Scientist: The surface our nanobody covers is a mostly helical stretch, with adjoining loops, of a DUF6624 domain-containing protein from Brevundimonas.

The target sequence is: MYRLDQMGRQAMQKVDLSILPPDQEQAANKAMWQAQEDVDEANLNALLAMLPPEGWFLKSRYGEGPSQTAFLIIQHSNLEQWRRFVPVLEPLVATGEVDGAQFGLMYDRLAVNEGRPQRYGTQVTCKKGRWVIDYDNLEDPANADHRRAEAGFPHTLAQYEARFASWPTCREN

The starting nanobody is: QVQLQESGGGLVQAGGSLRLSCAASGSFYFIDEMTWYRQAPGKQREWVATMLDIGGAIYASSVEGRFTLSRDNAKNTVYLQMNSLKPEDTAVYYCNLFTPKGEYWGQGTQVTVSS

Here is the predicted structure of the unmutated complex.
Amino acid sequence: MYRLDQMGRQAMQKVDLSILPPDQEQAANKAMWQAQEDVDEANLNALLAMLPPEGWFLKSRYGEGPSQTAFLIIQHSNLEQWRRFVPVLEPLVATGEVDGAQFGLMYDRLAVNEGRPQRYGTQVTCKKGRWVIDYDNLEDPANADHRRAEAGFPHTLAQYEARFASWPTCREN
Amino acid sequence: QVQLQESGGGLVQAGGSLRLSCAASGSFYFIDEMTWYRQAPGKQREWVATMLDIGGAIYASSVEGRFTLSRDNAKNTVYLQMNSLKPEDTAVYYCNLFTPKGEYWGQGTQVTVSS
């Protein structure tokens, strides 16, 4: 298992863009975002090339750091990878190789992107100008807090929703 | 437990730039909902920007177009690039991490923009 983050760290070096005209400052900011996205893609490709024969970077075999790094890379990648790895990771929750609450966040991200109900209510959406959890697209809402507690979430949905009360109004999609 | 360490604050002239960093350590919980707040003397703490779990970001209107969030997922670090700084950006900047396992705050880093 190798550290895949070296290029990304260096691309985030402090840059003084204030010496540029405003239109060039905006263009430079956009280029910095693109450089980070290129590094993230390279990290994903390297991770996929290094997959163990058992299909995942088990915490018990490769250590907590490498296993968590692999999880992060997949979680922040794309729909294709979530479709691939959610089924791989789900049974690993029961064995303790993958954290239940972390898995739940990836599961819900996949579910929302496939147009399916969330299981744990981890994905925020915009309704009527407000950031909310969409209870109409949540599995068995009456028992969601029970599922969250069993997975290891420390907050109820109501407690989580209070967090975005201060966020600005949003536009519905 | 997760610990947050802010860095990169300091004194800068109006029109200048700074990059703040917030590094998460300890329990390897990923930065899906990292938020920057700021508090100027005599004012309430105000929301500045949030890194969304899907990789995008939202910004307060007062900083949109001047501040940019980014992250290094493998290092559990979020950056706030602050350009075209104004005296009214002077504040203590706090990072806040909200994870499936809990909510965490950094101790803050001072940003002072001289006119």

Numbering runs sequentially along each chain, without an antibody scheme.

Colleague: All the structures and binding effects we discuss are computed, and none is measured.

Scientist: Is there any binding penalty from the nanobody edits Phe28→His, Tyr59→Arg and Asn96→Ser?

Colleague: Yes, a large predicted penalty, so the start remains our reference, the best design so far. There, Phe28 in CDR1 rests on target Gln68, Asn96 in CDR3 hydrogen-bonds to target Arg163, and Tyr59 has no stable contact. The mutant cannot be placed reliably, so no single edit takes the blame.

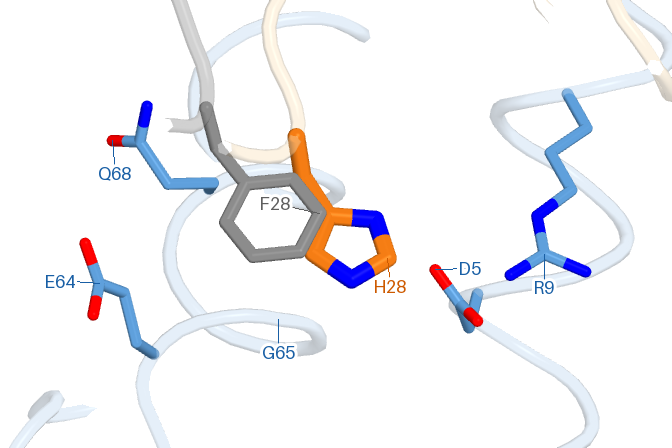
Phe28→His near target Arg9, Glu64 and Gln68, with the old side chain gray, the new one orange and target residues blue. These views use one predicted model apiece and draw its polar contacts as dashes; the text counts only contacts that most of the models share.

Scientist: Where does the mutant with Thr35→Lys and Thr50→Val land relative to the reference?

Colleague: Far below it, as modelled. Thr35 grazes target Arg163, and Thr50 in CDR2 lies against target Trp167. Lysine beside arginine could be repelled, but no dependable pose supports that inference.

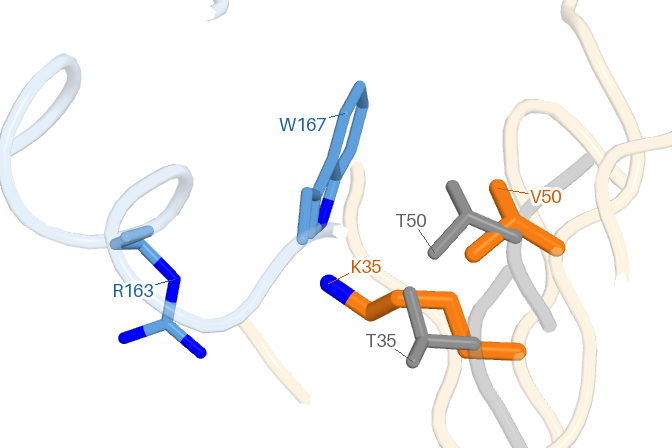
Thr35→Lys and Thr50→Val with target Arg163 and Trp167.

Scientist: What is the expected binding outcome of Phe28→Tyr, Phe30→Ser and Asp32→Ser?

Colleague: Probably much improved binding, and this becomes the reference. Phe30 lay against target Gln68, Phe71 and Leu72; Ser30 instead makes a backbone hydrogen bond to target Gln102, which binder Pro100 now also meets. Tyr28 only brushes target Gln68 and Leu72, and Ser32 eases off target Leu105. Smaller polar residues may let CDR1 settle better, though the edits aren't separable.

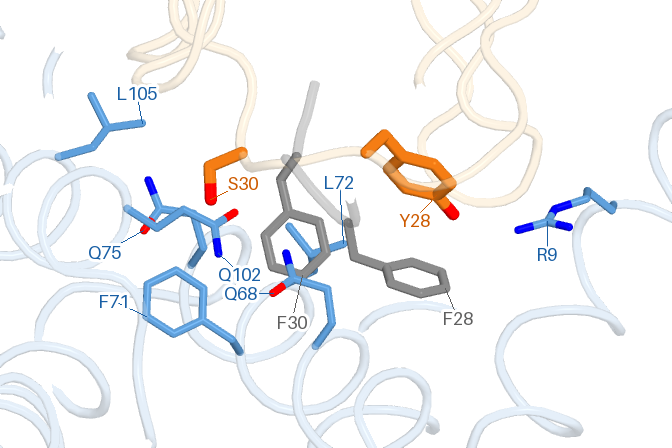
Phe30→Ser and Phe28→Tyr with target Gln68, Phe71, Leu72 and Gln102.

Scientist: Would swapping the reference for a mutant with Ser30→Gly, Thr50→Val and Ile58→Val improve our hit?

Colleague: No, a large setback is predicted. Gly30 loses the bond to target Gln102. Val50 still meets target Trp167, but the shorter Val58 no longer does, keeping only target Trp131 and Pro168. Binder Glu33 also stops packing against target Tyr160.

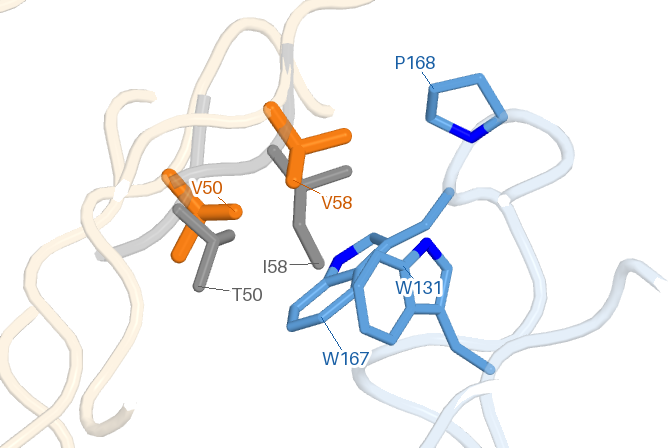
Ile58→Val and Thr50→Val with target Trp131, Trp167 and Pro168.

Scientist: Would Tyr28→Ile, Ser30→Phe and Glu33→Leu tighten or loosen the grip?

Colleague: Loosen it greatly, by prediction. The reference uses Ser30 to bond to target Gln102, and Glu33 for a hydrogen bond to target Tyr160 and a salt bridge to target Arg163; Tyr28 makes only light contact. The mutant's placement is too uncertain to say what replaces these.

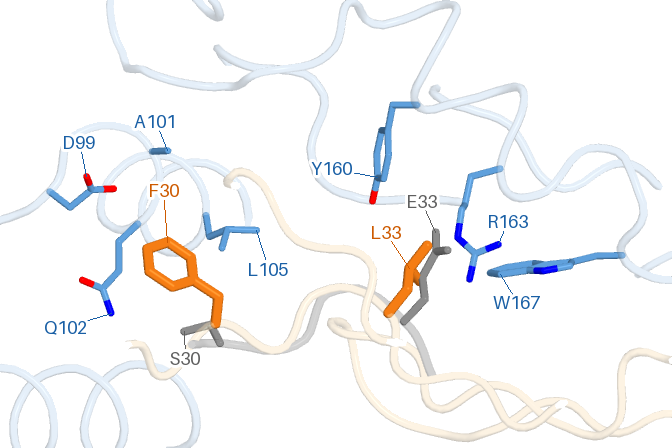
Ser30→Phe and Glu33→Leu with target Gln102, Tyr160 and Arg163.

Scientist: Is Tyr29→Gly with Glu33→Leu likely to harm binding?

Colleague: Yes, it is expected to be very harmful. Leu33 trades glutamate's polar bonds for packing against target Tyr160 and Trp167. Gly29 gives up tyrosine's packing on target Gln102, and binder Ser30 and Pro100 lose their hold on that residue too. New framework contacts with target His76 and Asp40 apparently don't compensate.

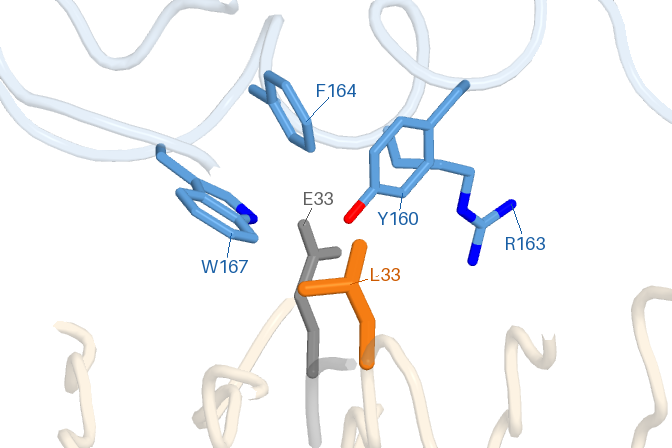
Glu33→Leu with target Tyr160, Arg163, Phe164 and Trp167.

Scientist: Any binding penalty from Tyr29→Gly, Ser30→Phe and Pro100→Gly?

Colleague: Yes, a heavy computed penalty. Gly29 bonds through its backbone to target Gln102, and Phe30 takes over target Ala101, Gln102, Leu105 and Phe153, the patch Pro100 covered. Gly100 hardly reaches the target, and binder Lys101 loses its salt bridge to target Asp99. Two added glycines may leave the loops too flexible.

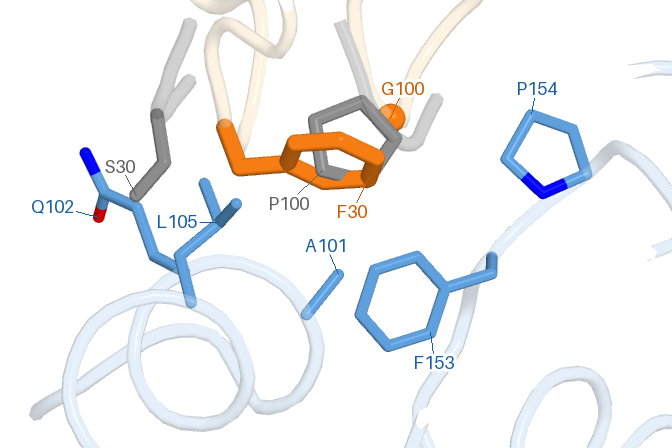
Ser30→Phe and Pro100→Gly with target Ala101, Gln102, Leu105 and Phe153, the old binder laid onto the new pose.

Scientist: Where does Tyr29→Ser with Gly102→Tyr land against the reference?

Colleague: Below it, in the predictions. Ser29 merely skims target Gln102, and binder Ser30 and Pro100 again lose contacts there, suggesting that the ring at 29 supports its neighbours. The binder's Gly102 lightly touched target Pro154 and His155, whereas tyrosine finds no lasting partner.

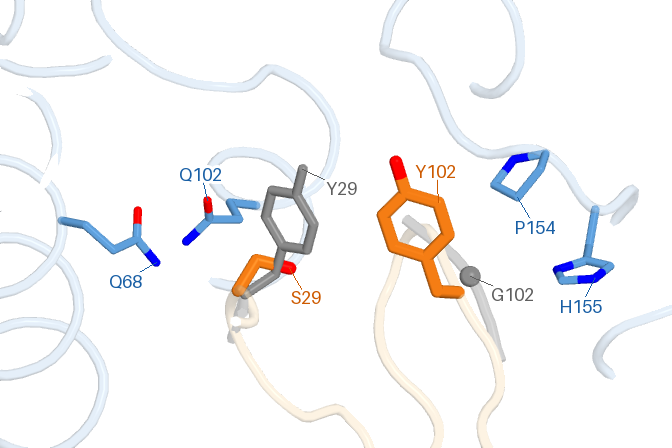
Tyr29→Ser and Gly102→Tyr with target Gln68, Gln102, Pro154 and His155.

Scientist: What should we expect from Ile54→Ser and Pro100→Ser?

Colleague: Improved binding is predicted, making this the reference. Position 54 grazes target Arg109 either way, and Ser100 keeps only target Ala101 from proline's patch. Binder Thr50 gains a hydrogen bond to target Trp167. Binder Ser30 and Glu33 each lose a hydrogen bond but gain packing, on target Gln102 and Arg163 respectively. This mixed exchange doesn't clearly explain the gain.

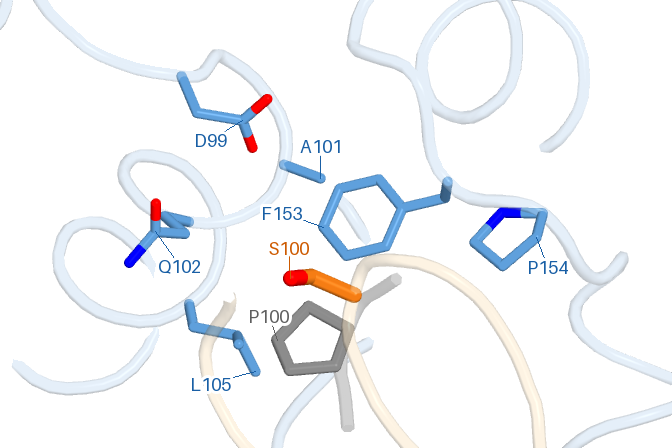
Pro100→Ser with target Ala101, Gln102, Leu105 and Phe153.

Scientist: Would adopting Ser30→Lys and Ser32→Met improve our hit?

Colleague: No, it's a large modelled setback. Met32 packs against target Leu105 and Phe153, where serine made little contact. Lys30 still leans on target Gln102 but lacks serine's hydrogen bonds to it and to target Gln75. Binder Thr50 loses its bond too. Added bulk seems a poor substitute for those bonds.

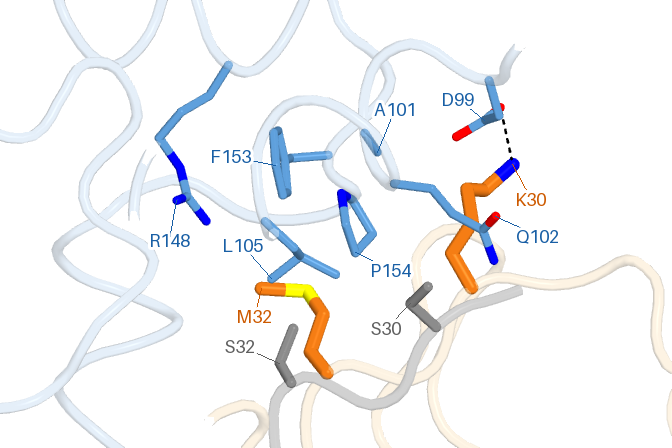
Ser30→Lys and Ser32→Met with target Gln102, Leu105 and Phe153.

Scientist: Would Tyr59→Gly and Gly102→Ala tighten or loosen the grip?

Colleague: The predicted grip is much looser. Both positions are peripheral before and after, 59 near target Pro168 and 102 near target Pro154. Binder Trp47 slips off target Ser166 and Thr50 loses its bond, but other contacts appear, so the interface doesn't explain so large a drop.

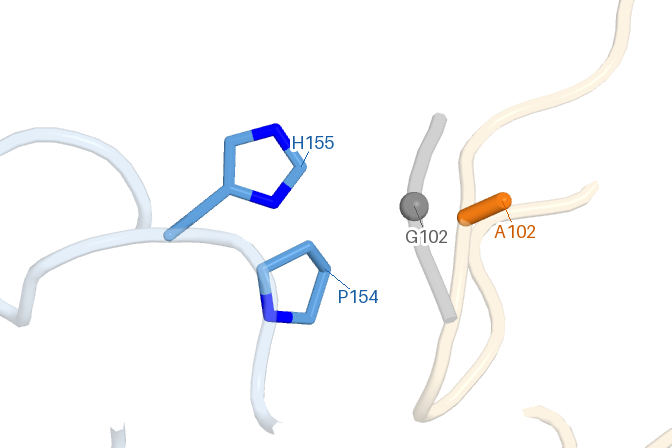
Gly102→Ala with target Pro154 and His155.

Scientist: Are Thr35→Asp and Phe98→Trp likely to be harmful?

Colleague: Yes, binding is expected to suffer. Asp35 turns a glancing contact with target Arg163 into a salt bridge, while Trp98 covers target His155, Tyr160 and Arg163 just as phenylalanine did. Binder Thr50 and Asp53 lose hydrogen bonds to target Trp167 and Gln75. An extra charge pair doesn't guarantee a gain.

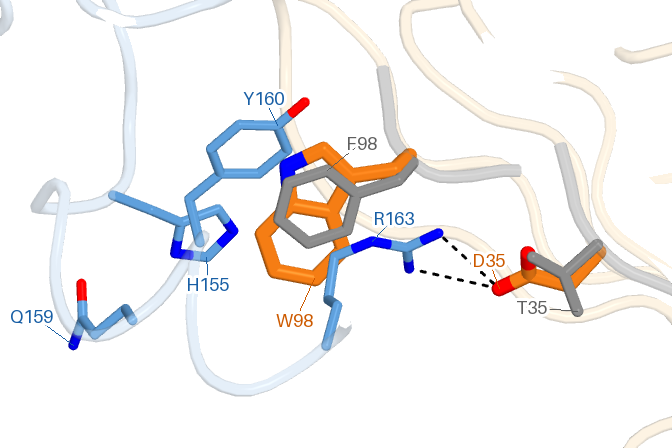
Phe98→Trp and Thr35→Asp with target His155, Tyr160 and Arg163.

Scientist: Any penalty from Tyr29→Gly, Glu33→Tyr and Thr99→His?

Colleague: Yes, a large one is predicted. Tyr33 nestles among target Val124, Tyr160, Phe164 and Trp167 and bonds to the target backbone at Thr122 and Val124, but forfeits the salt bridge to target Arg163. Gly29 loses a backbone bond to target Gln68, and His99 loses threonine's faint touch on target Pro154. One well-connected side chain needn't make a better design.

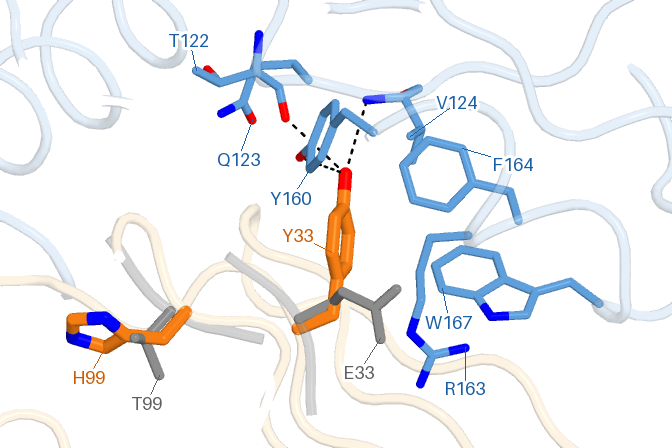
Glu33→Tyr and Thr99→His with target Thr122, Val124, Tyr160 and Trp167.

Scientist: Where does the mutant with Tyr29→Phe and Glu33→Leu land?

Colleague: Above the reference in predicted binding, so it takes over. Phe29 keeps the backbone bond to target Gln68 and adds one to target Gln102. Leu33 drops the salt bridge but packs against target Tyr160, Arg163 and Trp167, a largely aromatic patch suited to a nonpolar side chain. Leucine's earlier losses came with Phe30 or Gly29, so its value may depend on the rest of CDR1.

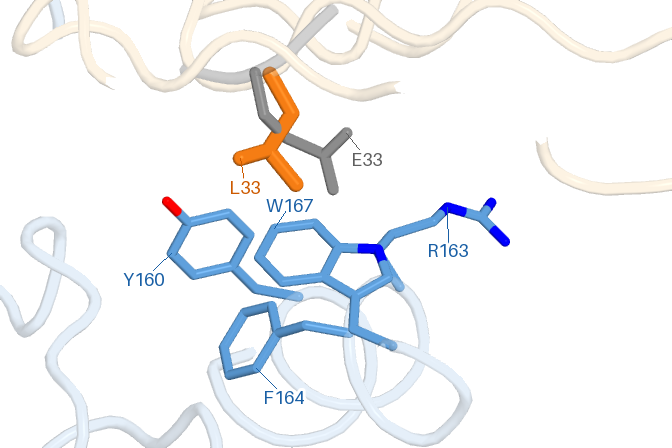
Glu33→Leu with target Tyr160, Arg163, Phe164 and Trp167.

Scientist: Would switching to Phe98→Tyr and Glu103→Lys improve our hit?

Colleague: No, the prediction is a major setback. Phe98 sits against target His155, Tyr160 and Arg163, and Glu103 pairs with that arginine. Reversing the charge plausibly creates repulsion, but with no trustworthy pose, tyrosine's hydroxyl can't be ruled out as a cause.

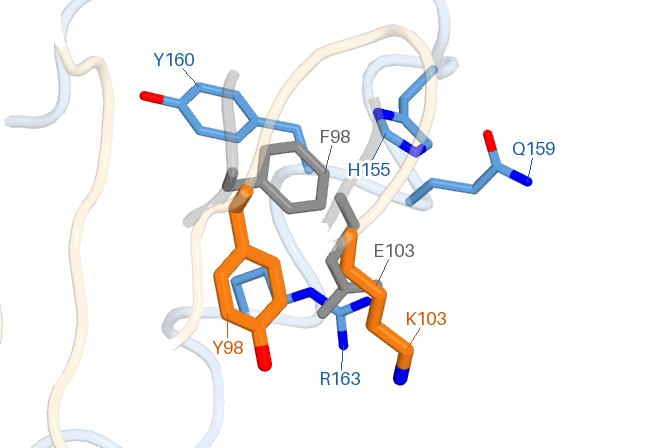
Phe98→Tyr and Glu103→Lys with target His155, Tyr160 and Arg163, the mutant laid onto the reference pose.

Scientist: Would Phe29→His and Glu103→Tyr tighten or loosen the grip?

Colleague: Loosen it sharply, as computed. Tyrosine cannot reproduce Glu103's salt bridge to target Arg163, and histidine might disturb the backbone bonds from position 29 to target Gln68 and Gln102. No reliable binding arrangement emerges to show which matters more.

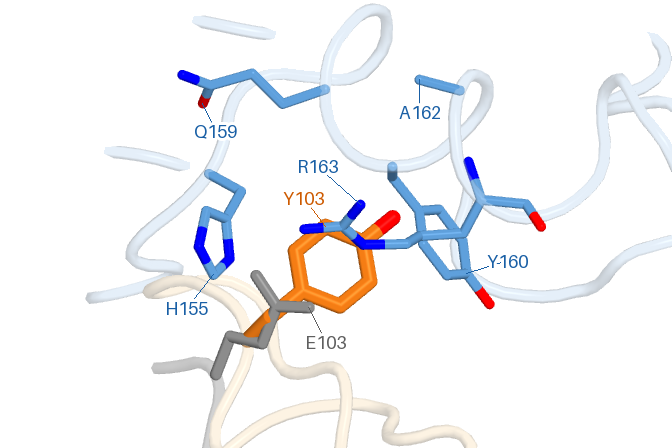
Glu103→Tyr with target His155, Gln159 and Arg163, the mutant laid onto the reference pose.

Scientist: Is Tyr28→Trp with Phe29→Arg likely to harm binding?

Colleague: Yes, harm is predicted. Trp28 makes a backbone bond to target Gln68 in place of tyrosine's packing on target Lys59 and Gln68. Arg29 loses both backbone bonds, and binder Asp53 stops packing against target Arg109. A flexible, charged side chain may brace CDR1 less well than phenylalanine.

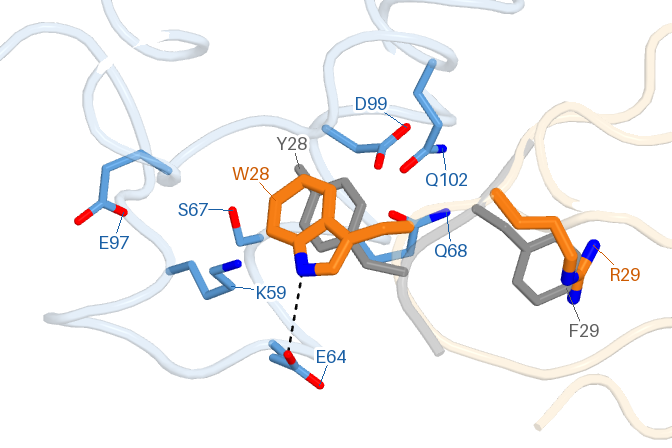
Tyr28→Trp and Phe29→Arg with target Lys59, Gln68 and Gln102.

Scientist: Which design comes out best overall?

Colleague: The one carrying Phe28→Tyr, Tyr29→Phe, Phe30→Ser, Asp32→Ser, Glu33→Leu, Ile54→Ser and Pro100→Ser. It is predicted to bind far better than the start, with a confidently modelled interface.

Its sequence is: QVQLQESGGGLVQAGGSLRLSCAASGSYFSISLMTWYRQAPGKQREWVATMLDSGGAIYASSVEGRFTLSRDNAKNTVYLQMNSLKPEDTAVYYCNLFTSKGEYWGQGTQVTVSS

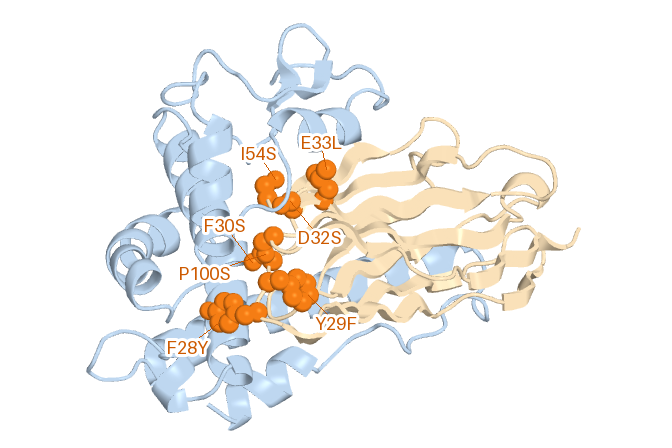
The whole final complex, with the target pale blue, the binder pale orange and side chains that differ from the start as orange spheres.

Scientist: So what does this target want from a binder?

Colleague: Every mutant combines edits, so preferences at single positions are inferences. In CDR1, the predictions favor Tyr28 against target Lys59 and Gln68, phenylalanine or tyrosine at 29, and small polar serines at 30 and 32, with Ser30 bonding to target Gln75 and Gln102. In that setting, nonpolar Leu33 suits target Tyr160 and Trp167.

They also favor keeping binder Trp47, Thr50, Leu52 and Ile58 around target Trp167, and Phe98 against target His155, Tyr160 and Arg163. Acidic Asp53 and Glu103 pair with target Arg109 and Arg163, framework Asn73 bonds to target Asp40 and His76, and serines serve at binder positions 54 and 100. The predictions disfavor designs with glycine at 29, 30, 59 or 100, bulk at 30, a charge at 35, or no acid at 103.